Tuning a minibinder against YafP

The starting design is a 63-residue minibinder with this sequence: MEEEEYGPGDLPADYEDDDEVDVFMPDGTIVVLEAKDFKKHPELRRYRFRLRRYRRFRLRRRR

Its target is the putative N-acetyltransferase YafP from Rhodobacterales: MTPPTIRKGKPGDGPAAYALFYQAVHKGAAAFYEPKERAAWAPPCPAPDWEARLLSGHCIIGEDDSADMIGFMTLGKDGYLDFAYVAPAWMGKGVATAIYDEIERIARRENMAILSTEASYLAQRFLTRNGWQTDARQNVIRSSTTITNFRMSKALP

Predicted starting complex, target first:
Amino acid sequence: MTPPTIRKGKPGDGPAAYALFYQAVHKGAAAFYEPKERAAWAPPCPAPDWEARLLSGHCIIGEDDSADMIGFMTLGKDGYLDFAYVAPAWMGKGVATAIYDEIERIARRENMAILSTEASYLAQRFLTRNGWQTDARQNVIRSSTTITNFRMSKALP
Amino acid sequence: MEEEEYGPGDLPADYEDDDEVDVFMPDGTIVVLEAKDFKKHPELRRYRFRLRRYRRFRLRRRR
């Protein structure tokens, strides 16, 4: 039982990260979101700028013993947590916590005063346990589908 | 992320179609949609709104 290996994202990680993101949305969030909502959130193909977006700030990857990607999170230099996903088969096994601990260590090292995000129902529970607060409920309109998420923040003294 | 508060009324003249608009509803909920879609919903112009100029990836806007 080896804890996940934590590393920085690198060029070439885009396809694995998108596949993980796609599974996390379509399988992992199925209890909270309808199929049409999940399709609007995670289309089958990434946008052309996906890997550039993934790597634009701090990208932290979790890997299993076989070096397969099992989770990732990205933190912009402005303190915005853009992506936070764990492969469905690895949920509830401490992977999100291991990656998040590195994310928060980076945020504090860089003296970020406040972190922010727009979190799904599932991410909201995880982030609340990590000291984030919910600032507002959001109804996001995409392709005539409305998706509920939550604006959240955490102050770092 | 740069956020500017506006409204009620029209978007500022320098908006981009893929900028996000946060519309502040009376019940405390935020309705979020792209600027191009906000223009198609005149009923939302009666509420205060914020324009988010999310400019991390220029490639998303200039293909």

The binder's third strand pairs with a target strand. Binder I30 and V32 form backbone hydrogen bonds along target R137, N139 and I141, while binder E20, D22, R52 and R56 form salt bridges with target R142, R151, E118 and D78, respectively. All structures and binding outcomes here are computed, and none has been measured. Each round alters the parent sequence, the best design so far.

Round 1. Binder G28 grazes target A136 and R137, and R60, in the binder's C-terminal tail, grazes target D49 and R53. What does G28A+R60Q do?

Result: Predicted binding is about the same, and the parent sequence stays. The pose shifts, with A28 just reaching target A136 and Q60 brushing target W41 and P43.

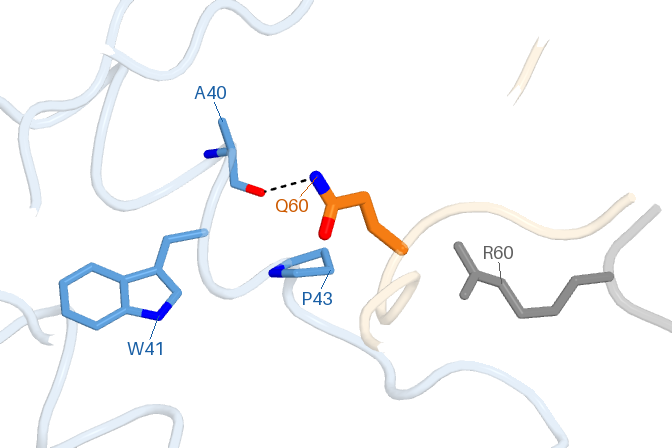
R60Q near target A40, W41 and P43, with the old side chain overlaid in gray, the new one in orange and target residues in blue. Dashes in these pictures mark polar contacts in a single prediction; the text goes by what most predictions agree on, which may be fewer bonds.

Round 2. Binder I30 rests against target A136, and R56 pairs with target D78. How does I30M+R56Q fare?

Result: It is predicted to bind more weakly and is dropped. No reliable pose emerges; losing either the strand-favoring isoleucine or the salt bridge could be responsible.

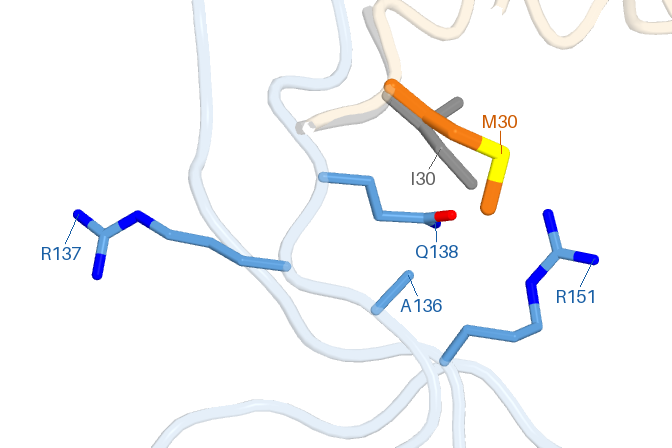
I30M beside target A136, R137, Q138 and R151.

Round 3. Binder loop residues H41 and R63 have no lasting target contact. What follows from H41R+R63F?

Result: The pair is computed to be favorable and enters the parent sequence. In a shifted pose, F63 nestles against target W41 and I147, R41 brushes target I141, and I30 gains contact with target R151. Covering hydrophobic surface with phenylalanine is a plausible reason, though neither substitution is tested alone.

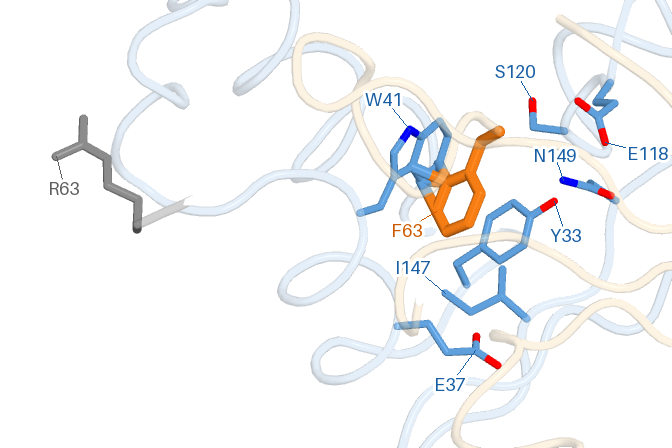
R63F, with the old binder overlaid, near target W41, I147 and N149.

Round 4. Binder R60 grazes target R53, and R62 presses against that same positive residue. Does R60D+R62A matter?

Result: The prediction is essentially level, so neither is kept. D60 forms a salt bridge with target R53 and A62 meets target F83, but the better charge match brings no evident gain.

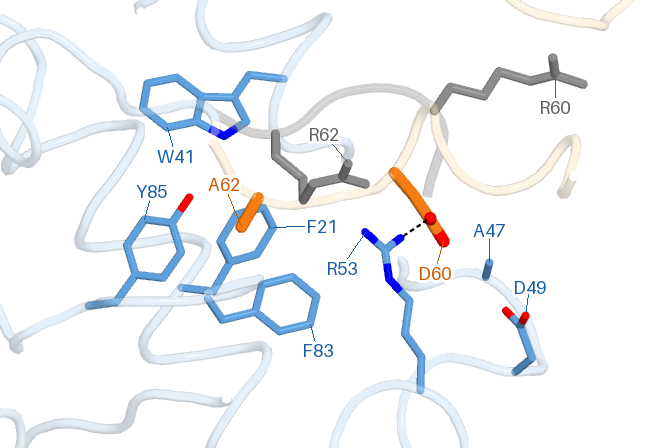
R60D+R62A near target D49, R53 and F83.

Round 5. Neither binder R56 nor F57 steadily touches the target in the current pose. What about R56M+F57E?

Result: Expected binding holds steady, and the parent sequence stands. The replacements also find no partner, which probably explains the indifference.

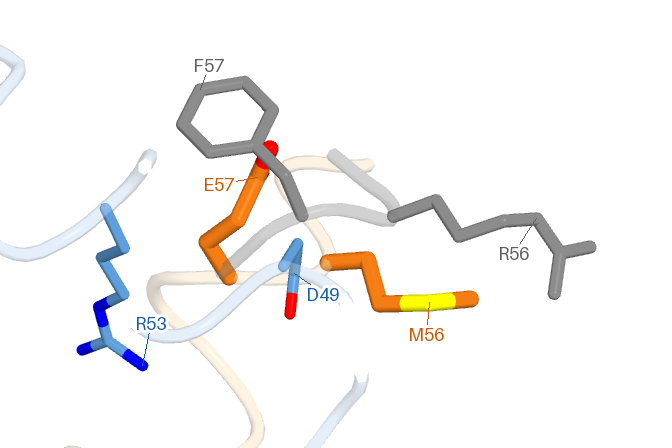
R56M+F57E with target D49 and R53.

Round 6. Binder I30 lies against target A136 and R151, and L59 against target R53. How does I30H+L59Q compare?

Result: It comes out far behind in the prediction and is discarded. Its placement is uncertain, so contacts cannot explain the loss. Polar histidine may suit the paired strand poorly, though L59Q could contribute.

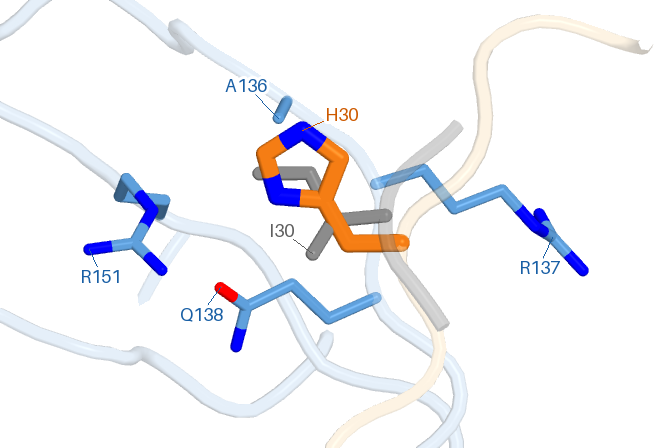
I30H beside target A136, R137, Q138 and R151.

Round 7. Binder L59 and R62 both lean on target R53. What happens with L59D+R62N?

Result: The pair is computed to be neutral and is left out. D59 grazes target R142, while N62 hydrogen-bonds to target T117 and the backbone of target L81 and D82. These bonds may merely offset the lost packing.

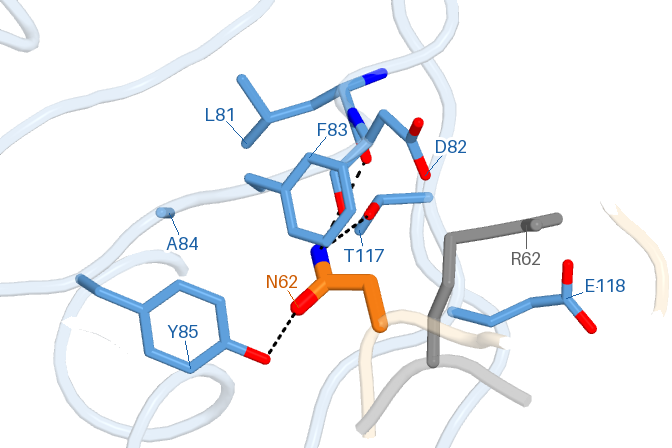
R62N among target L81, D82 and T117.

Round 8. Binder I30 contacts target A136 and R151, while F63 covers target W41 and I147. What does I30T+F63R bring?

Result: Much weaker binding is predicted, and the parent sequence remains. There is no dependable pose. Threonine keeps isoleucine's branching, but both substitutions sacrifice hydrophobic character, a possible cause.

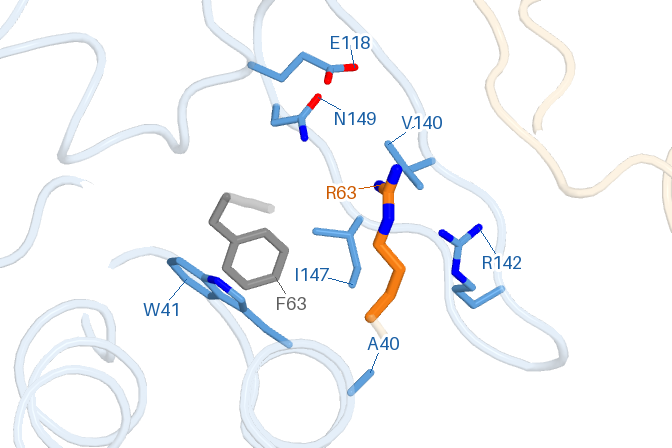
F63R, laid onto the earlier pose, near target W41, R142 and I147.

Round 9. Binder R58 has no regular partner, and F63 sits on target W41 and I147. Where does R58Y+F63M land?

Result: It roughly ties in the prediction and is not adopted. Y58 stays unengaged, and M63 only skims target W41, Y85 and N149. An aromatic ring at 63 therefore seems dispensable, at least with another hydrophobic side chain there.

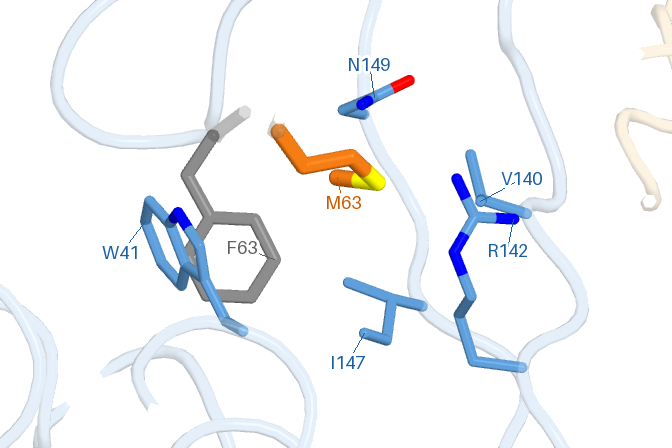
F63M, with the old binder overlaid, near target W41, I147 and N149.

Round 10. Binder R56 and R58 lack stable target contacts. What is the effect of R56K+R58P?

Result: Computed binding hardly moves, leaving the parent sequence in place. Neither new residue engages. Elsewhere, R60 meets target Y80 and R62 meets target E118, perhaps balanced by R62 approaching the target's positive R142.

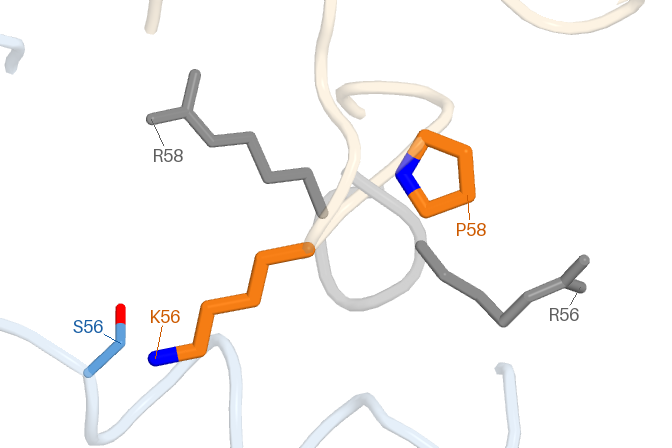
R56K+R58P, with the old binder overlaid, alongside target S56.

Round 11. Binder L59 and R62 rest on target R53, the arginine despite sharing its charge. How does L59F+R62E do?

Result: It is expected neither to help nor to hurt, and is set aside. The pose shifts, with F59 still on target R53 and E62 disengaged. Relief from repulsion may cancel against lost contact.

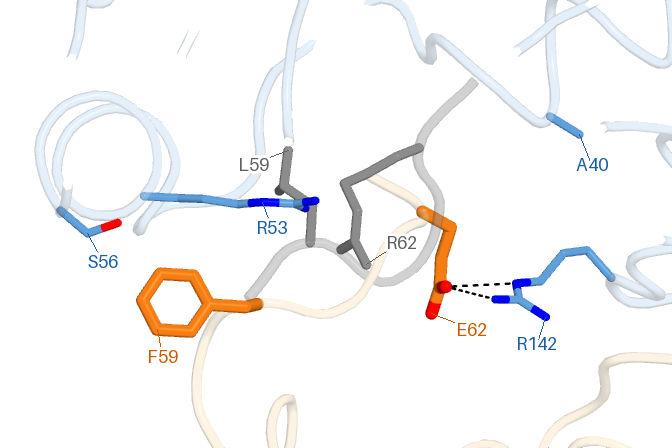
L59F+R62E, with the old binder overlaid, near target R53 and R142.

Round 12. Binder I30 again starts against target A136 and R151, and F63 against target W41 and I147. What comes of I30N+F63Q?

Result: This pair is computed to be unfavorable and is rejected. In a shifted pose, N30 keeps the backbone pairing and hydrogen-bonds to target Q138, while Q63 holds nothing steadily. Binder E3 gains a salt bridge with target R151, but E20 nears the target's negative E118. The new polar contacts apparently cannot replace the lost hydrophobic packing.

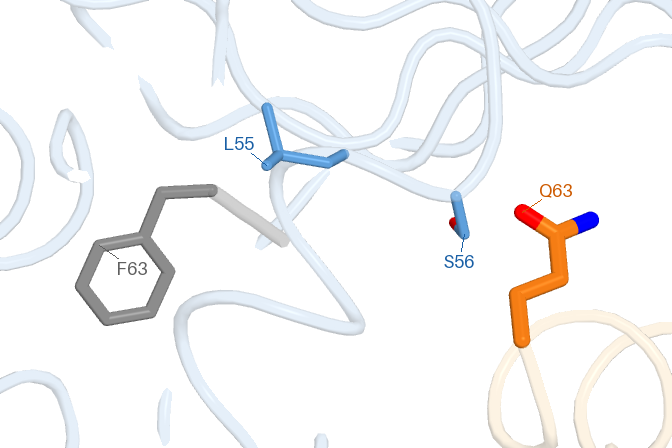
F63Q, with the old binder overlaid, alongside target L55 and S56.

Round 13. Binder E34 has no steady partner, and R62 abuts target R53. Does E34A+R62Y change anything?

Result: Little difference is predicted, and the parent sequence carries on. A34 remains free, Y62 brushes target W41, and T29 gains packing against target R137, seemingly an even trade.

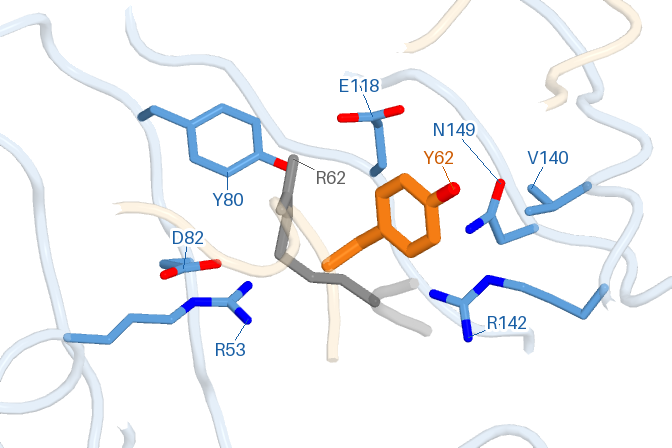
R62Y with target R53, Y80, D82 and R142.

Round 14. Binder E20 forms a salt bridge with target R142, and V31 lies against target I141. How does E20D+V31I turn out?

Result: It is predicted to bind more tightly and becomes the parent sequence. Both contacts persist, while E3 gains a salt bridge with target R151 and I30 leaves that residue. The shorter acid or the larger branched side chain may fit better, but their contributions cannot be separated.

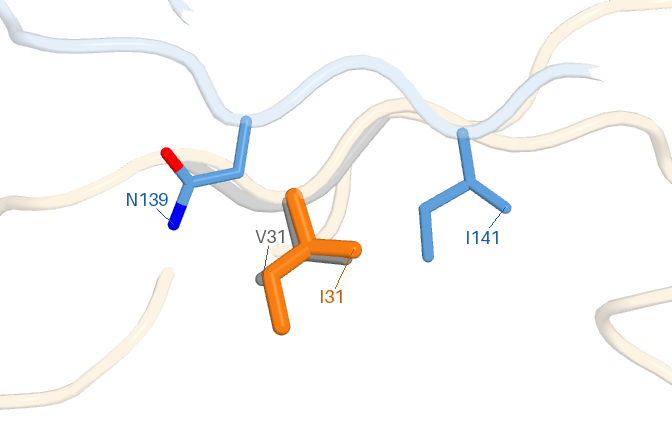
V31I beside target N139 and I141.

Round 15. Binder G7 makes no lasting target contact, and R60 grazes target R53. What does G7E+R60K yield?

Result: It comes out ahead in the prediction, and both substitutions are carried forward. E7 stays unengaged, K60 makes a backbone hydrogen bond to target R53, and T29 settles against target R137. These gains may outweigh K60's nearness to the target's positive R142, though neither substitution can be credited alone.

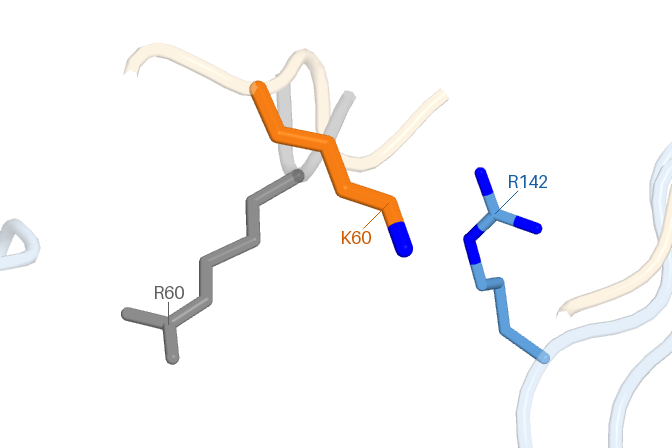
R60K, with the old binder overlaid, near target R142.

Round 16. Binder E3 lightly touches target R151, as E34 does target R142. What happens with E3S+E34L?

Result: The pair is expected to hurt and is not retained. S3 loses contact, L34 still grazes target R142, and packing disappears between T29 and target R137 and between R61 and target R53. Removing acids near target arginines may cost attraction, although E34A was tolerated in an earlier setting.

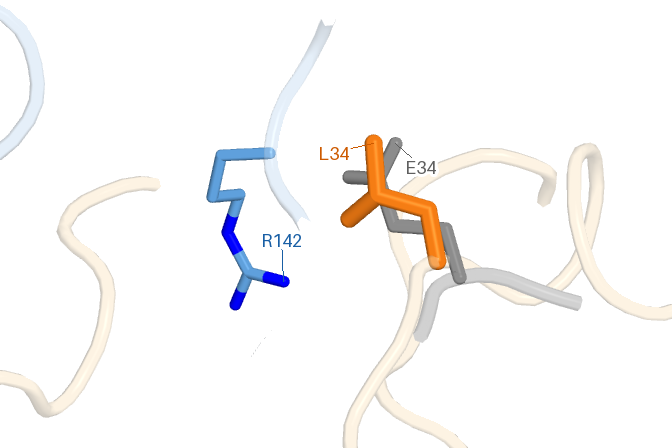
E34L beside target R142.

The best design carries G7E+E20D+V31I+H41R+R60K+R63F. It has a confidently modelled interface and is predicted to bind far more tightly than the start: MEEEEYEPGDLPADYEDDDDVDVFMPDGTIIVLEAKDFKKRPELRRYRFRLRRYRRFRLKRRF

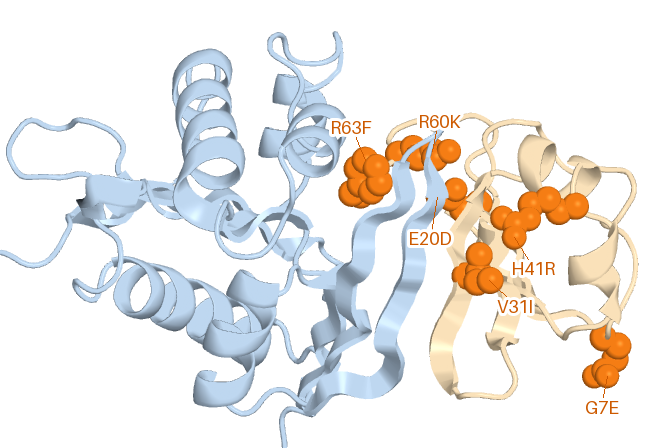
The final complex, with the target pale blue, the binder pale orange and side chains changed from the start as orange spheres.

The predictions favor branched hydrophobic residues at binder positions 30 to 32, pairing with and covering the target strand from A136 to I141. They also favor a hydrophobic residue at 63, where phenylalanine covers target W41, V140 and I147 and methionine is tolerated. Around this core, binder D20, D22 and R52 complement target R142, R151 and E118. In the tail, K60 reaches target R53, and R61, never varied, forms a salt bridge with target D82.

The main things to avoid, by these predictions, are replacing I30, making position 63 polar, and removing E3 and E34 together, though all this evidence comes from paired substitutions. Once F63 is present, binder positions 56 to 59 and 62 accept varied side chains with little computed change.